# Fitting an antibody to a bacteriocin immunity protein

This site poses a mixed chemical problem. Its helices expose hydrocarbon and aromatic side chains that suit nonpolar partners, while the adjoining loops offer charges, amides and backbone groups that need polar partners or water. A binder has to serve both at once.

The target is a bacteriocin immunity protein from Lactiplantibacillus fabifermentans: MRSEAKGIVRALYDDLSQAPVAGTADIMEVLGKVMQRLNDPDQSEVKIINRLAGYIAFTVFTNKIRFTKTQNLLVSQLMSAADNGLYQGNYGDKSWF

The starting binder is an antibody Fv: VH: EVQLVESGGGLVQPGGSLRLSCAASGFDLSDYMIHWVRKAPGKGLEWVARILPEVGFLRYADSVKGRFTISADTSKNTAYLQMNSLRAEDTAVYYCSRETSPEKGGFDYWGQGTLVTVSS VL: DIQMTQSPSSLSASVGDRVTITCRASQDISKYLAWYQEKPGKAPKLLIYSADNLQSGVPSRFSGSRSGTDFTLTISSLQPEDFATYYCQQDGSMLITFGQGTKVEIK

Predicted complex (target, then binder):
């Protein structure tokens, strides 16, 4: 049973497409890649989501991104799904995805 | 002028709770990683928790995970540390600090600290 | 977790001495290491960020260097105000780790 995380990722991707926010182009690209990775049953959802949460946080901090209220709710749900002890490495590395 | 001011420390019995505040001025709290760091008597610095308030990104040291909750109220430009199930080893001066930027690293501004004493 | 092994734990030195403090990371942290000075009753002060960049307002006698996972803080000519405890700190992962500290004392 896939968690709600895949639905949250899709909802965030769709909302950003309809209501673009400055500085989010790389986040959009990564969200698209994450949706593909989550379709693969051999991929660890926990590792993918934890890495994604770190990447979003890094990019928000770097680009001073201000999400809409709806986007912040979705991002907050994603941050809650992440496990802070599972993944280490350079959070800003887009090529991992 | 960038400033961080901690408050809310005090004496509490083991198993008790305490909430620390970190009032920020001179910058928008939403833009920065905010950290809690503690220094116990006779020991070194120990990182406790971090938050990026804009998105609610949180991380905790294993020693406090499940007992402490970091949060922020951006309308008050203030971060918080809710400490539950306190133990004697949580006795320390607690600092809040601001991370410079992700490409530089390091914590460029610190508050003066607030003392938490957990004792019978 | 990334562990930082800082050495020595303490040292005694005279004004004018060259002082070297080292930190070793348990795994690669790239350049993401900072050095702090702590004096009794005061908050830590950032000295060096990104391994070898001097923070604004810090005297040029302080310097940092990196070789792989080994990091060094050097004070070229120790001054009376430099007697303090020094910490390294990594931010190469989502979890932050400090070294154990090095106390620099008057000889």
């Amino acid at each position: 049973m896939r968690s709600e995380a895949k639905g949250i990722v899709r909802a965030l991707y769709d909302d950003l497409s309809q209501a673009p926010v400055a500085g989010t182009a790389d986040i959009m690209e990564v969200l698209g890649k994450v949706m593909q990775r989550l379709n693969d049953p051999d991929q660890s959802e926990v590792k993918i989501i934890n890495r994604l949460a770190g990447y979003i946080a890094f990019t928000v901090f770097t680009n001073k991104i201000r999400f809409t209220k709806t986007q912040n709710l979705l991002v907050s749900q994603l941050m809650s799904a992440a496990d802070n002890g599972l993944y280490q490495g350079n959070y800003g590395d887009k090529s991992w995805f | 002028e960038v400033q961080l001011v901690e408050s809310g420390g005090g004496l509490v019995q083991p198993g008790g709770s305490l909430r620390l505040s970190c009032a920020a001025s001179g910058f928008d709290l939403s833009d920065y990683m905010i950290h809690w760091v503690r220094k116990a008597p006779g020991k070194g610095l120990e990182w406790v928790a971090r938050i990026l308030p804009e998105v609610g990104f949180l991380r905790y040291a294993d020693s406090v995970k499940g007992r402490f909750t970091i949060s922020a109220d951006t309308s008050k430009n203030t971060a918080y540390l809710q400490m539950n199930s306190l133990r004697a080893e949580d006795t320390a001066v607690y600092y809040c600090s601001r991370e410079t930027s992700p490409e530089k690293g390091g914590f460029d501004y610190w508050g003066q600290g607030t003392l938490v004493t957990v004792s019978s | 977790d990334i562990q930082m092994t800082q050495s020595p734990s303490s040292l005694s030195a005279s004004v004018g001495d060259r002082v070297t403090i080292t930190c070793r990371a348990s795994q690669d942290i790239s350049k993401y290491l900072a050095w702090y000075q702590e004096k009794p009753g005061k908050a830590p002060k950032l000295l060096i960020y990104s391994a070898d960049n001097l923070q604004s307002g810090v005297p040029s006698r302080f310097s940092g260097s990196r070789s792989g996972t080994d990091f060094t803080l050097t004070i070229s000519s120790l001054q009376p105000e430099d007697f303090a405890t020094y910490y390294c700190q990594q931010d190469g992962s989502m979890l932050i780790t400090f070294g154990q500290g090095t106390k620099v004392e008057i000889k």

Residues are numbered sequentially along each chain, not by an antibody scheme. Every structure and binding outcome here is computed rather than measured. Each trial modifies the current lead, the best design so far, and is compared with it.

## Trial 1

Q: Is heavy-chain G56N predicted to make binding better, worse or the same?

A: Better, and it enters the lead. In CDR-H2, glycine only grazes target M79, while asparagine brushes both S76 and M79. Heavy-chain F57 loses target A53. These marginal contacts do not explain the gain.

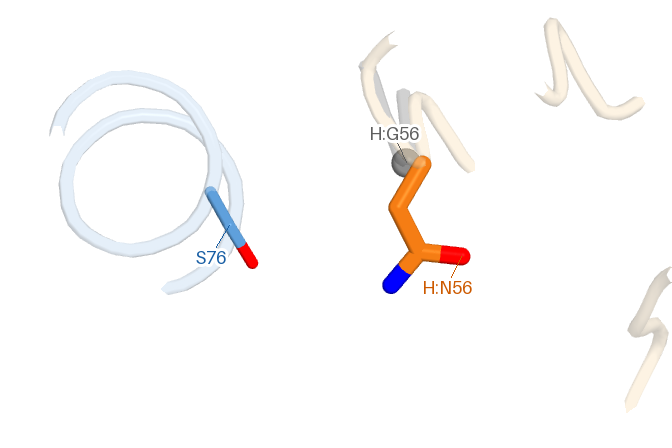
Heavy-chain G56N near target S76, with the old side chain gray, the new one orange and target residues blue. Here and below, any dashes link polar atoms that lie close in one sampled model; only those that persist from model to model count as bonds in the text.

## Trial 2

Q: Could heavy-chain L52G boost predicted binding?

A: No, it likely reduces binding sharply. This CDR-H2 leucine rests against target A57, V60 and F61, and with glycine no reliable complex emerges. Removing the side chain probably leaves that nonpolar patch uncovered.

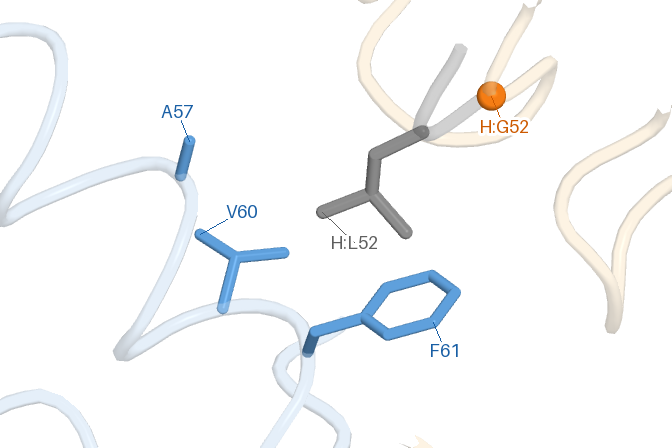
Heavy-chain L52G with target A57, V60 and F61.

## Trial 3

Q: Does heavy-chain L52D favour or disfavour binding in the model?

A: It strongly disfavours binding, and the binder's placement is again uncertain. Aspartate is branched like leucine, but its charge is costly to bury against target A57, V60 and F61. Both replacements suggest a need for nonpolar bulk.

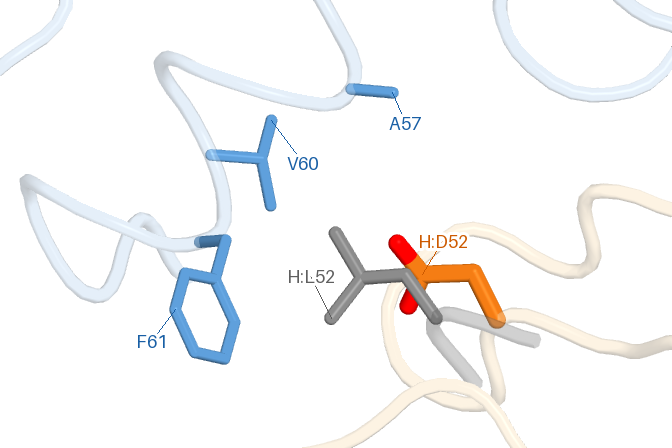
Heavy-chain L52D with target A57, V60 and F61.

## Trial 4

Q: Is predicted binding impaired by heavy-chain Y32L?

A: No, it is roughly preserved, and the lead stays. The CDR-H1 tyrosine lies against target F61, whereas leucine only skims F61 and K64. A new hydrogen bond from the heavy-chain T100 backbone to target K64 may offset the lost packing.

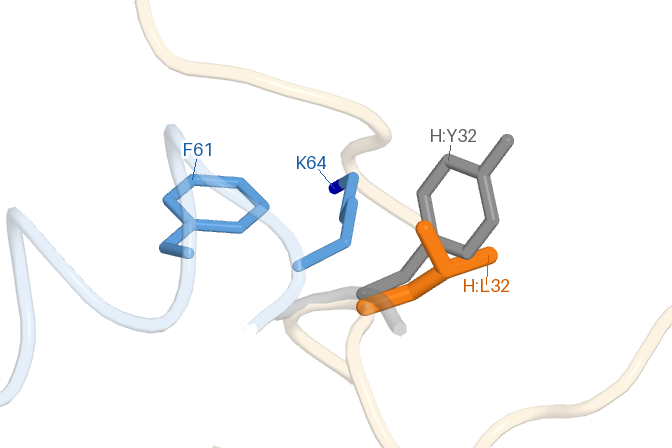
Heavy-chain Y32L with target F61 and K64.

## Trial 5

Q: With heavy-chain D31S, Y32T and E99M plus light-chain L95I, would the modelled complex be more or less stable?

A: About equally stable, so none is kept. Heavy-chain S31 trades packing on target K64 and a salt bridge with R66 for a backbone hydrogen bond to K64. Heavy-chain T32 loosens its hold on target F61, while M99 packs there as glutamate does. Light-chain I95 lets go of target G85. The lost contacts seem dispensable in this combination.

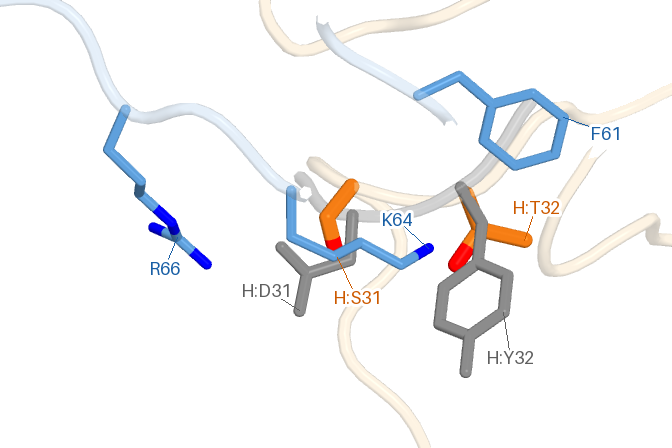
Heavy-chain D31S and Y32T with target F61, K64 and R66.

## Trial 6

Q: Is the light-chain S93R variant expected to bind more or less tightly?

A: Far more tightly, and it becomes the current lead. In CDR-L3, serine hardly reaches target Y87 and Y91, while arginine forms a backbone-to-backbone hydrogen bond with Y91. Heavy-chain V55 also gains target A57, and heavy-chain F57 gains A53 and G54. Since the new bond uses no side-chain atoms, arginine may help by reseating the binder.

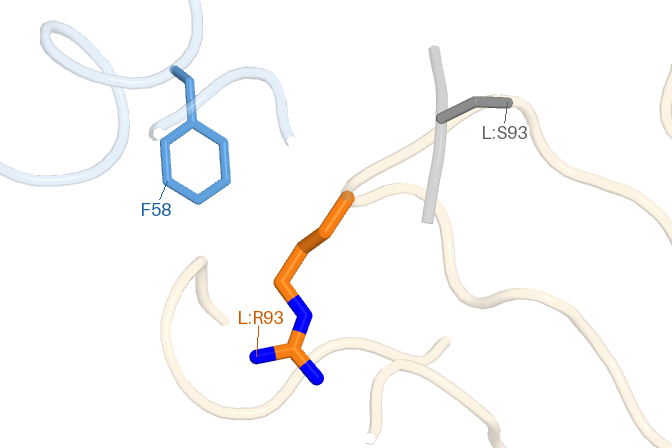
Light-chain S93R with target F58, the old binder laid onto the new pose.

## Trial 7

Q: Is light-chain M94F better, worse or the same for predicted binding?

A: About the same, so methionine stays. It packs against target Y87 and G89, while phenylalanine covers G89 and N90. Light-chain Y32 loses its hydrogen bond and packing with target N90, so the exchanges may cancel.

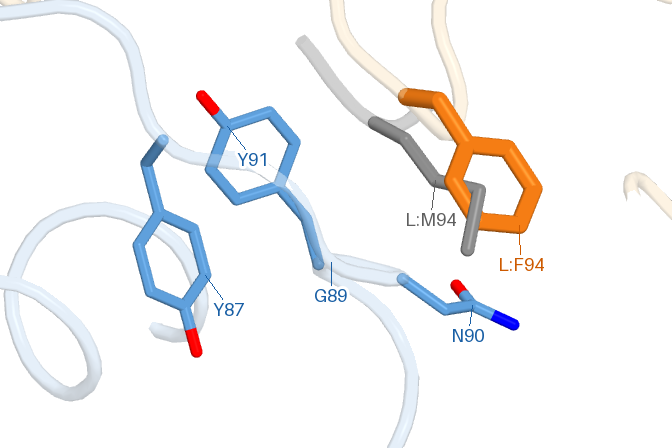
Light-chain M94F with target Y87, G89, N90 and Y91.

## Trial 8

Q: Could heavy-chain V55P and P102W with light-chain Y32R and M94S strengthen modelled binding?

A: No, they likely weaken it greatly, and no dependable arrangement appears. In the lead, heavy-chain V55 nestles among target A57, V60, F67, V75 and M79, and heavy-chain P102 meets F61 and T62. Light-chain Y32 bonds to target N90, and light-chain M94 contacts Y87 and G89. Backbone strain, crowding or lost packing could each contribute, and no single substitution can be blamed.

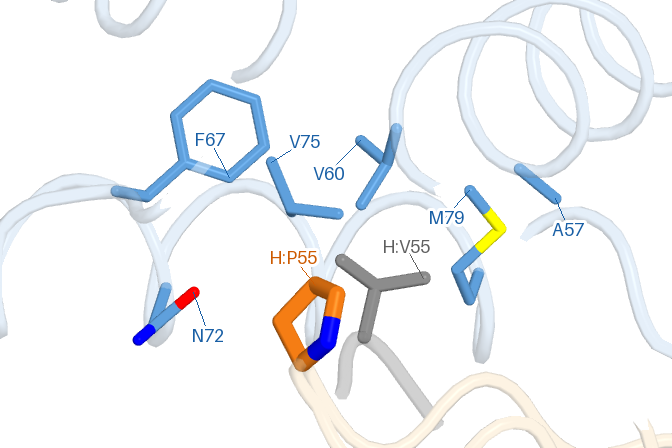
Heavy-chain V55P with target A57, V60, F67, V75 and M79.

## Trial 9

Q: Does light-chain R93N favour or disfavour predicted binding?

A: It strongly disfavours binding. The backbone bond to target Y91 disappears, and asparagine, like serine before it, only brushes Y87 and Y91. Light-chain M94 gains target Y91, but heavy-chain M33 loses target A57. Short polar side chains apparently cannot hold the loop as arginine does.

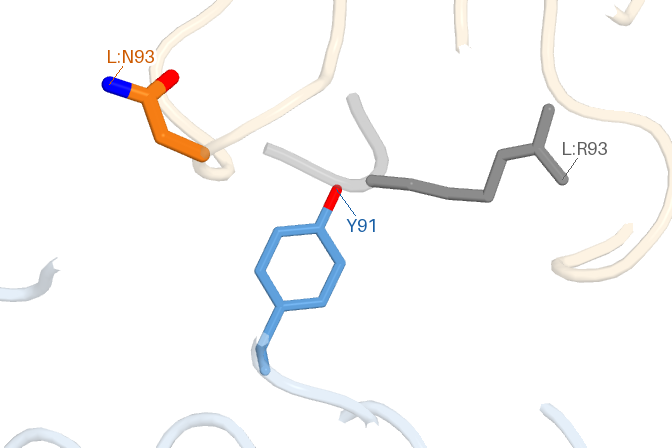
Light-chain R93N with target Y91, the old binder laid onto the new pose.

## Trial 10

Q: Is modelled binding impaired by heavy-chain F57L and S101R with light-chain Y32W and R93Q?

A: Yes, severely, leaving no trustworthy complex. The set removes the heavy-chain F57 ring from target A53, G54, A57 and M79, and enlarges heavy-chain S101 near F61. It also replaces the light-chain partners of target N90 and Y91. Losing arginine is a plausible cause, but is not isolated here.

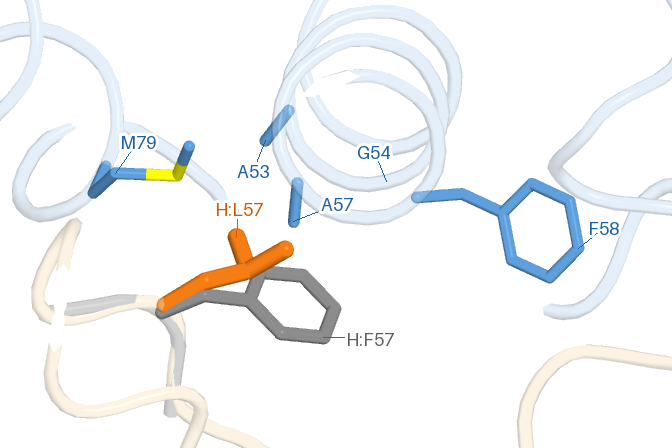
Heavy-chain F57L with target A53, G54, A57 and M79, the variant laid onto the earlier design's pose.

## Trial 11

Q: Would heavy-chain K104P make the predicted complex more or less stable?

A: About equally stable, and the lead is unchanged. The CDR-H3 lysine has no lasting target contact. Proline settles on target F61 and T62, but heavy-chain P102 leaves them, which looks like a handover. Heavy-chain S101 gains target F61 and K64, while heavy-chain E54 trades packing on R66 for a hydrogen bond to N72.

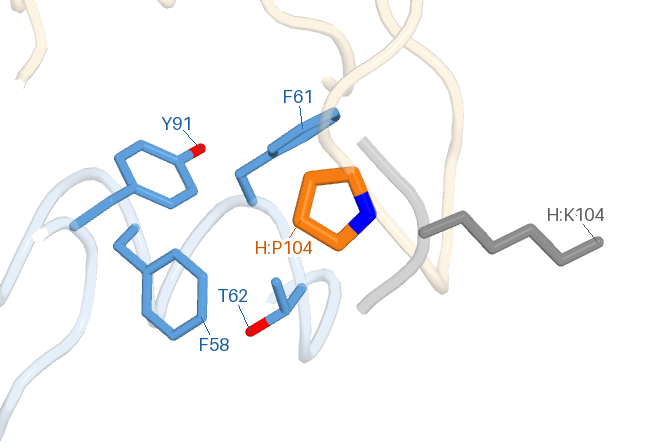
Heavy-chain K104P with target F61 and T62, the old binder laid onto the new pose.

## Trial 12

Q: With heavy-chain E54W, V55H and R59T plus light-chain R93F, is binding expected to be tighter or weaker?

A: Much weaker, with no convincing placement. Heavy-chain E54 can no longer form its salt bridge with target R66, and a polar ring replaces V55 in the nonpolar pocket. The arginines facing target N84 and Y91 also go. Their separate costs cannot be untangled.

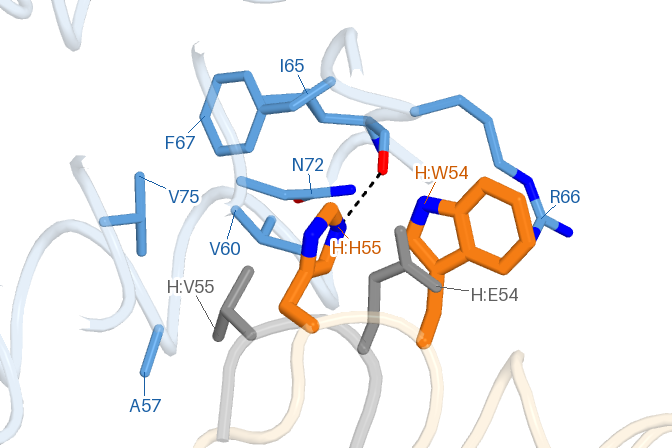
Heavy-chain V55H and E54W with target V60, R66, F67 and V75.

## Trial 13

Q: Is heavy-chain E103G predicted to be better, worse or the same?

A: Worse. This CDR-H3 glutamate has no steady target partner, and glycine merely grazes target F58. Elsewhere, the heavy-chain Y60 backbone loses its bond to target N84, and light-chain Y32 releases N90. A more flexible loop may unsettle the wider interface.

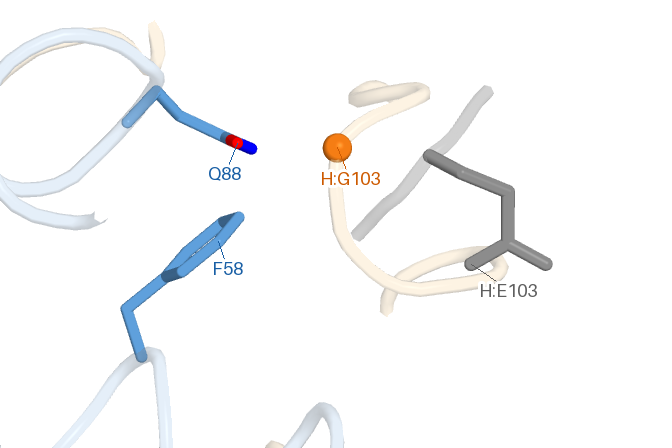
Heavy-chain E103G with target F58 and Q88.

## Trial 14

Q: Could heavy-chain S101E boost computed binding?

A: No, binding likely stays level, and serine remains. It makes only glancing contact with target F61, and glutamate makes nothing lasting. The added charge probably stays in water.

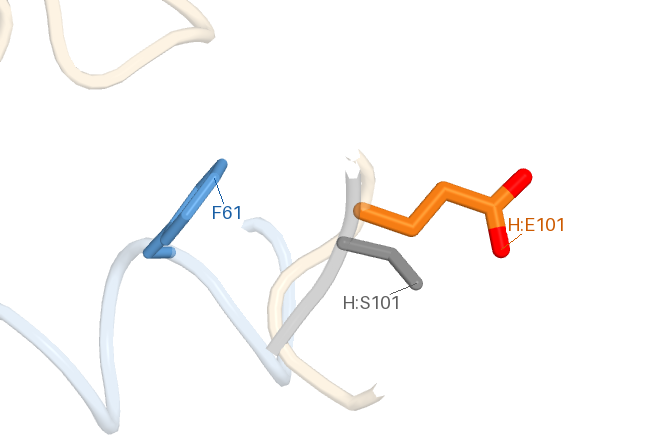
Heavy-chain S101E with target F61.

## Trial 15

Q: Do heavy-chain E54Q, V55I and K104P with light-chain M94F favour or disfavour predicted binding?

A: They favour it, and all enter the lead. Heavy-chain Q54 gives up the salt bridge with target R66 but hydrogen-bonds to N72 and the backbone of I65 and F67. Unlike a carboxylate, its amide can donate as well as accept. Heavy-chain I55 fills the same pocket as valine and adds a backbone bond to target S76. Heavy-chain P104 covers target F61 and T62.

Light-chain F94 packs on target G54, Y87 and Y91, and both it and light-chain D91 hydrogen-bond to Y91. Heavy-chain L52 and F57 shed some packing. K104P and M94F are each neutral alone, so the gain may come from the CDR-H2 pair or from cooperation.

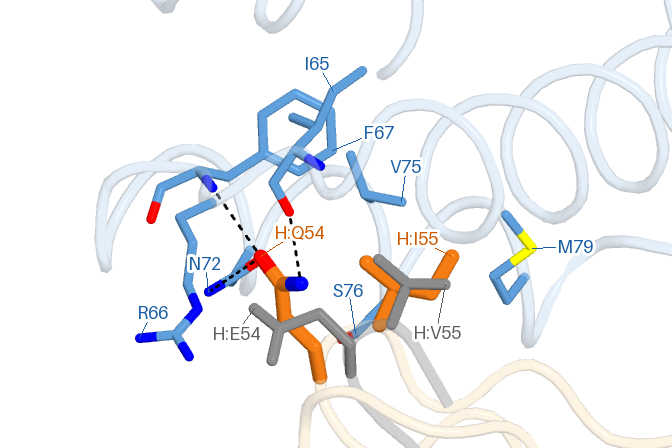
Heavy-chain V55I and E54Q with target I65, F67, N72, V75, S76 and M79.

## Trial 16

Q: Does heavy-chain E103G impair predicted binding in this new lead?

A: Yes. Where glutamate has no steady contact, glycine bonds backbone to backbone with target F61. Heavy-chain P102 and light-chain F94 gain packing too. However, heavy-chain L52 leaves target V60 and F61, and heavy-chain M33 leaves A57. Again, glycine seems to cost contacts elsewhere.

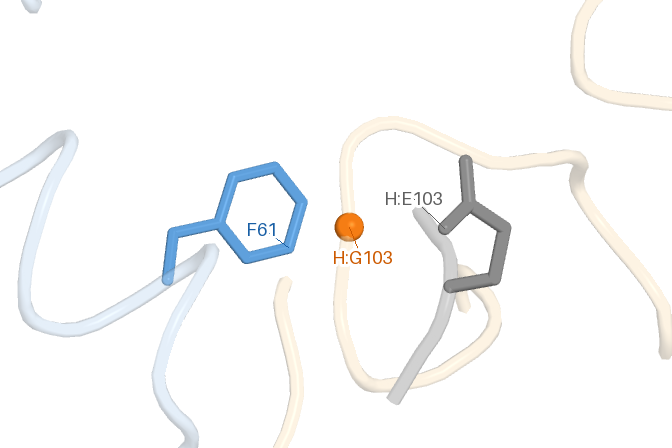
Heavy-chain E103G with target F61, the old binder laid onto the new pose.

## Trial 17

Q: Would heavy-chain E99D make the modelled complex more or less stable?

A: About equally stable, so glutamate stays. The shorter aspartate scarcely reaches target F61, which glutamate packs against. Heavy-chain M33, L52 and P104 lose some packing, while light-chain F94 gains target F58. Position 99 appears tolerant.

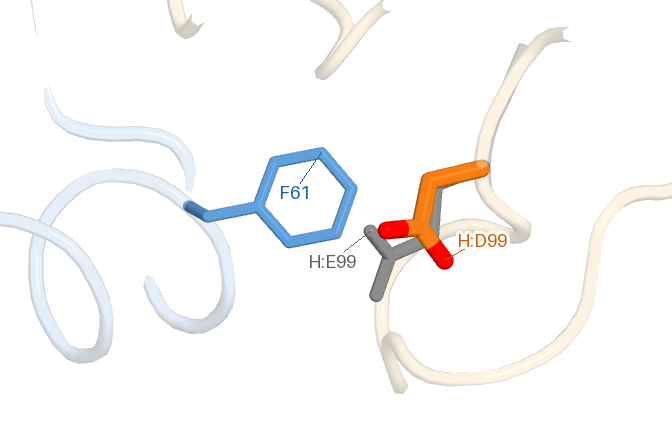
Heavy-chain E99D with target F61.

## Trial 18

Q: Is the heavy-chain R59H variant predicted to bind more or less tightly?

A: Far less tightly, so arginine stays. Both side chains pack on target N84. Heavy-chain Q54 gains target R66, while heavy-chain M33 loses A57 and light-chain D91 loses its backbone bond to Y91. These shifts hardly explain so large a drop, though losing positive charge near target D83 may contribute.

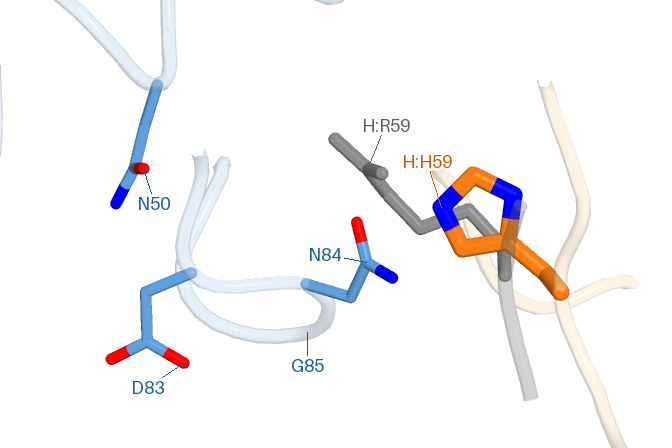
Heavy-chain R59H with target N50, D83, N84 and G85.

## What this target wants

The best design comes from trial 15 and is predicted to bind far better than the start, with a confidently modelled interface. It carries heavy-chain E54Q, V55I, G56N and K104P, and light-chain S93R and M94F.

Final sequence: VH: EVQLVESGGGLVQPGGSLRLSCAASGFDLSDYMIHWVRKAPGKGLEWVARILPQINFLRYADSVKGRFTISADTSKNTAYLQMNSLRAEDTAVYYCSRETSPEPGGFDYWGQGTLVTVSS VL: DIQMTQSPSSLSASVGDRVTITCRASQDISKYLAWYQEKPGKAPKLLIYSADNLQSGVPSRFSGSRSGTDFTLTISSLQPEDFATYYCQQDGRFLITFGQGTKVEIK

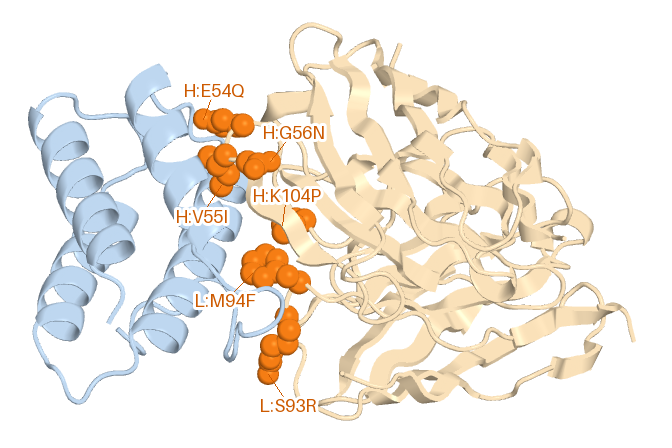
The final complex, target pale blue and binder pale orange, with side chains that differ from the start as orange spheres.

The predictions favour nonpolar cover for the target's helices: heavy-chain L52 on V60 and F61, a branched hydrocarbon at heavy-chain 55 in the pocket by F67, V75 and M79, and heavy-chain F57 over A57 and M79. Of these, only L52 is tested alone. Asparagine is preferred to glycine at heavy-chain 56.

For the target's loops, they favour long, positively charged side chains: heavy-chain R59 beside N84, and light-chain R93, which in the final model lies along Y87, Q88 and G89 and bonds to G89 and Y91. An amide at heavy-chain 54 suits the target backbone at I65 and F67, though its own contribution is unresolved.

Heavy-chain 32, 99, 101 and 104 and light-chain 94 tolerate the single substitutions tried. The predictions argue against glycine or aspartate at heavy-chain 52, histidine at heavy-chain 59, short polar residues at light-chain 93, and glycine at heavy-chain 103, even though the glutamate there makes no steady contact with the target.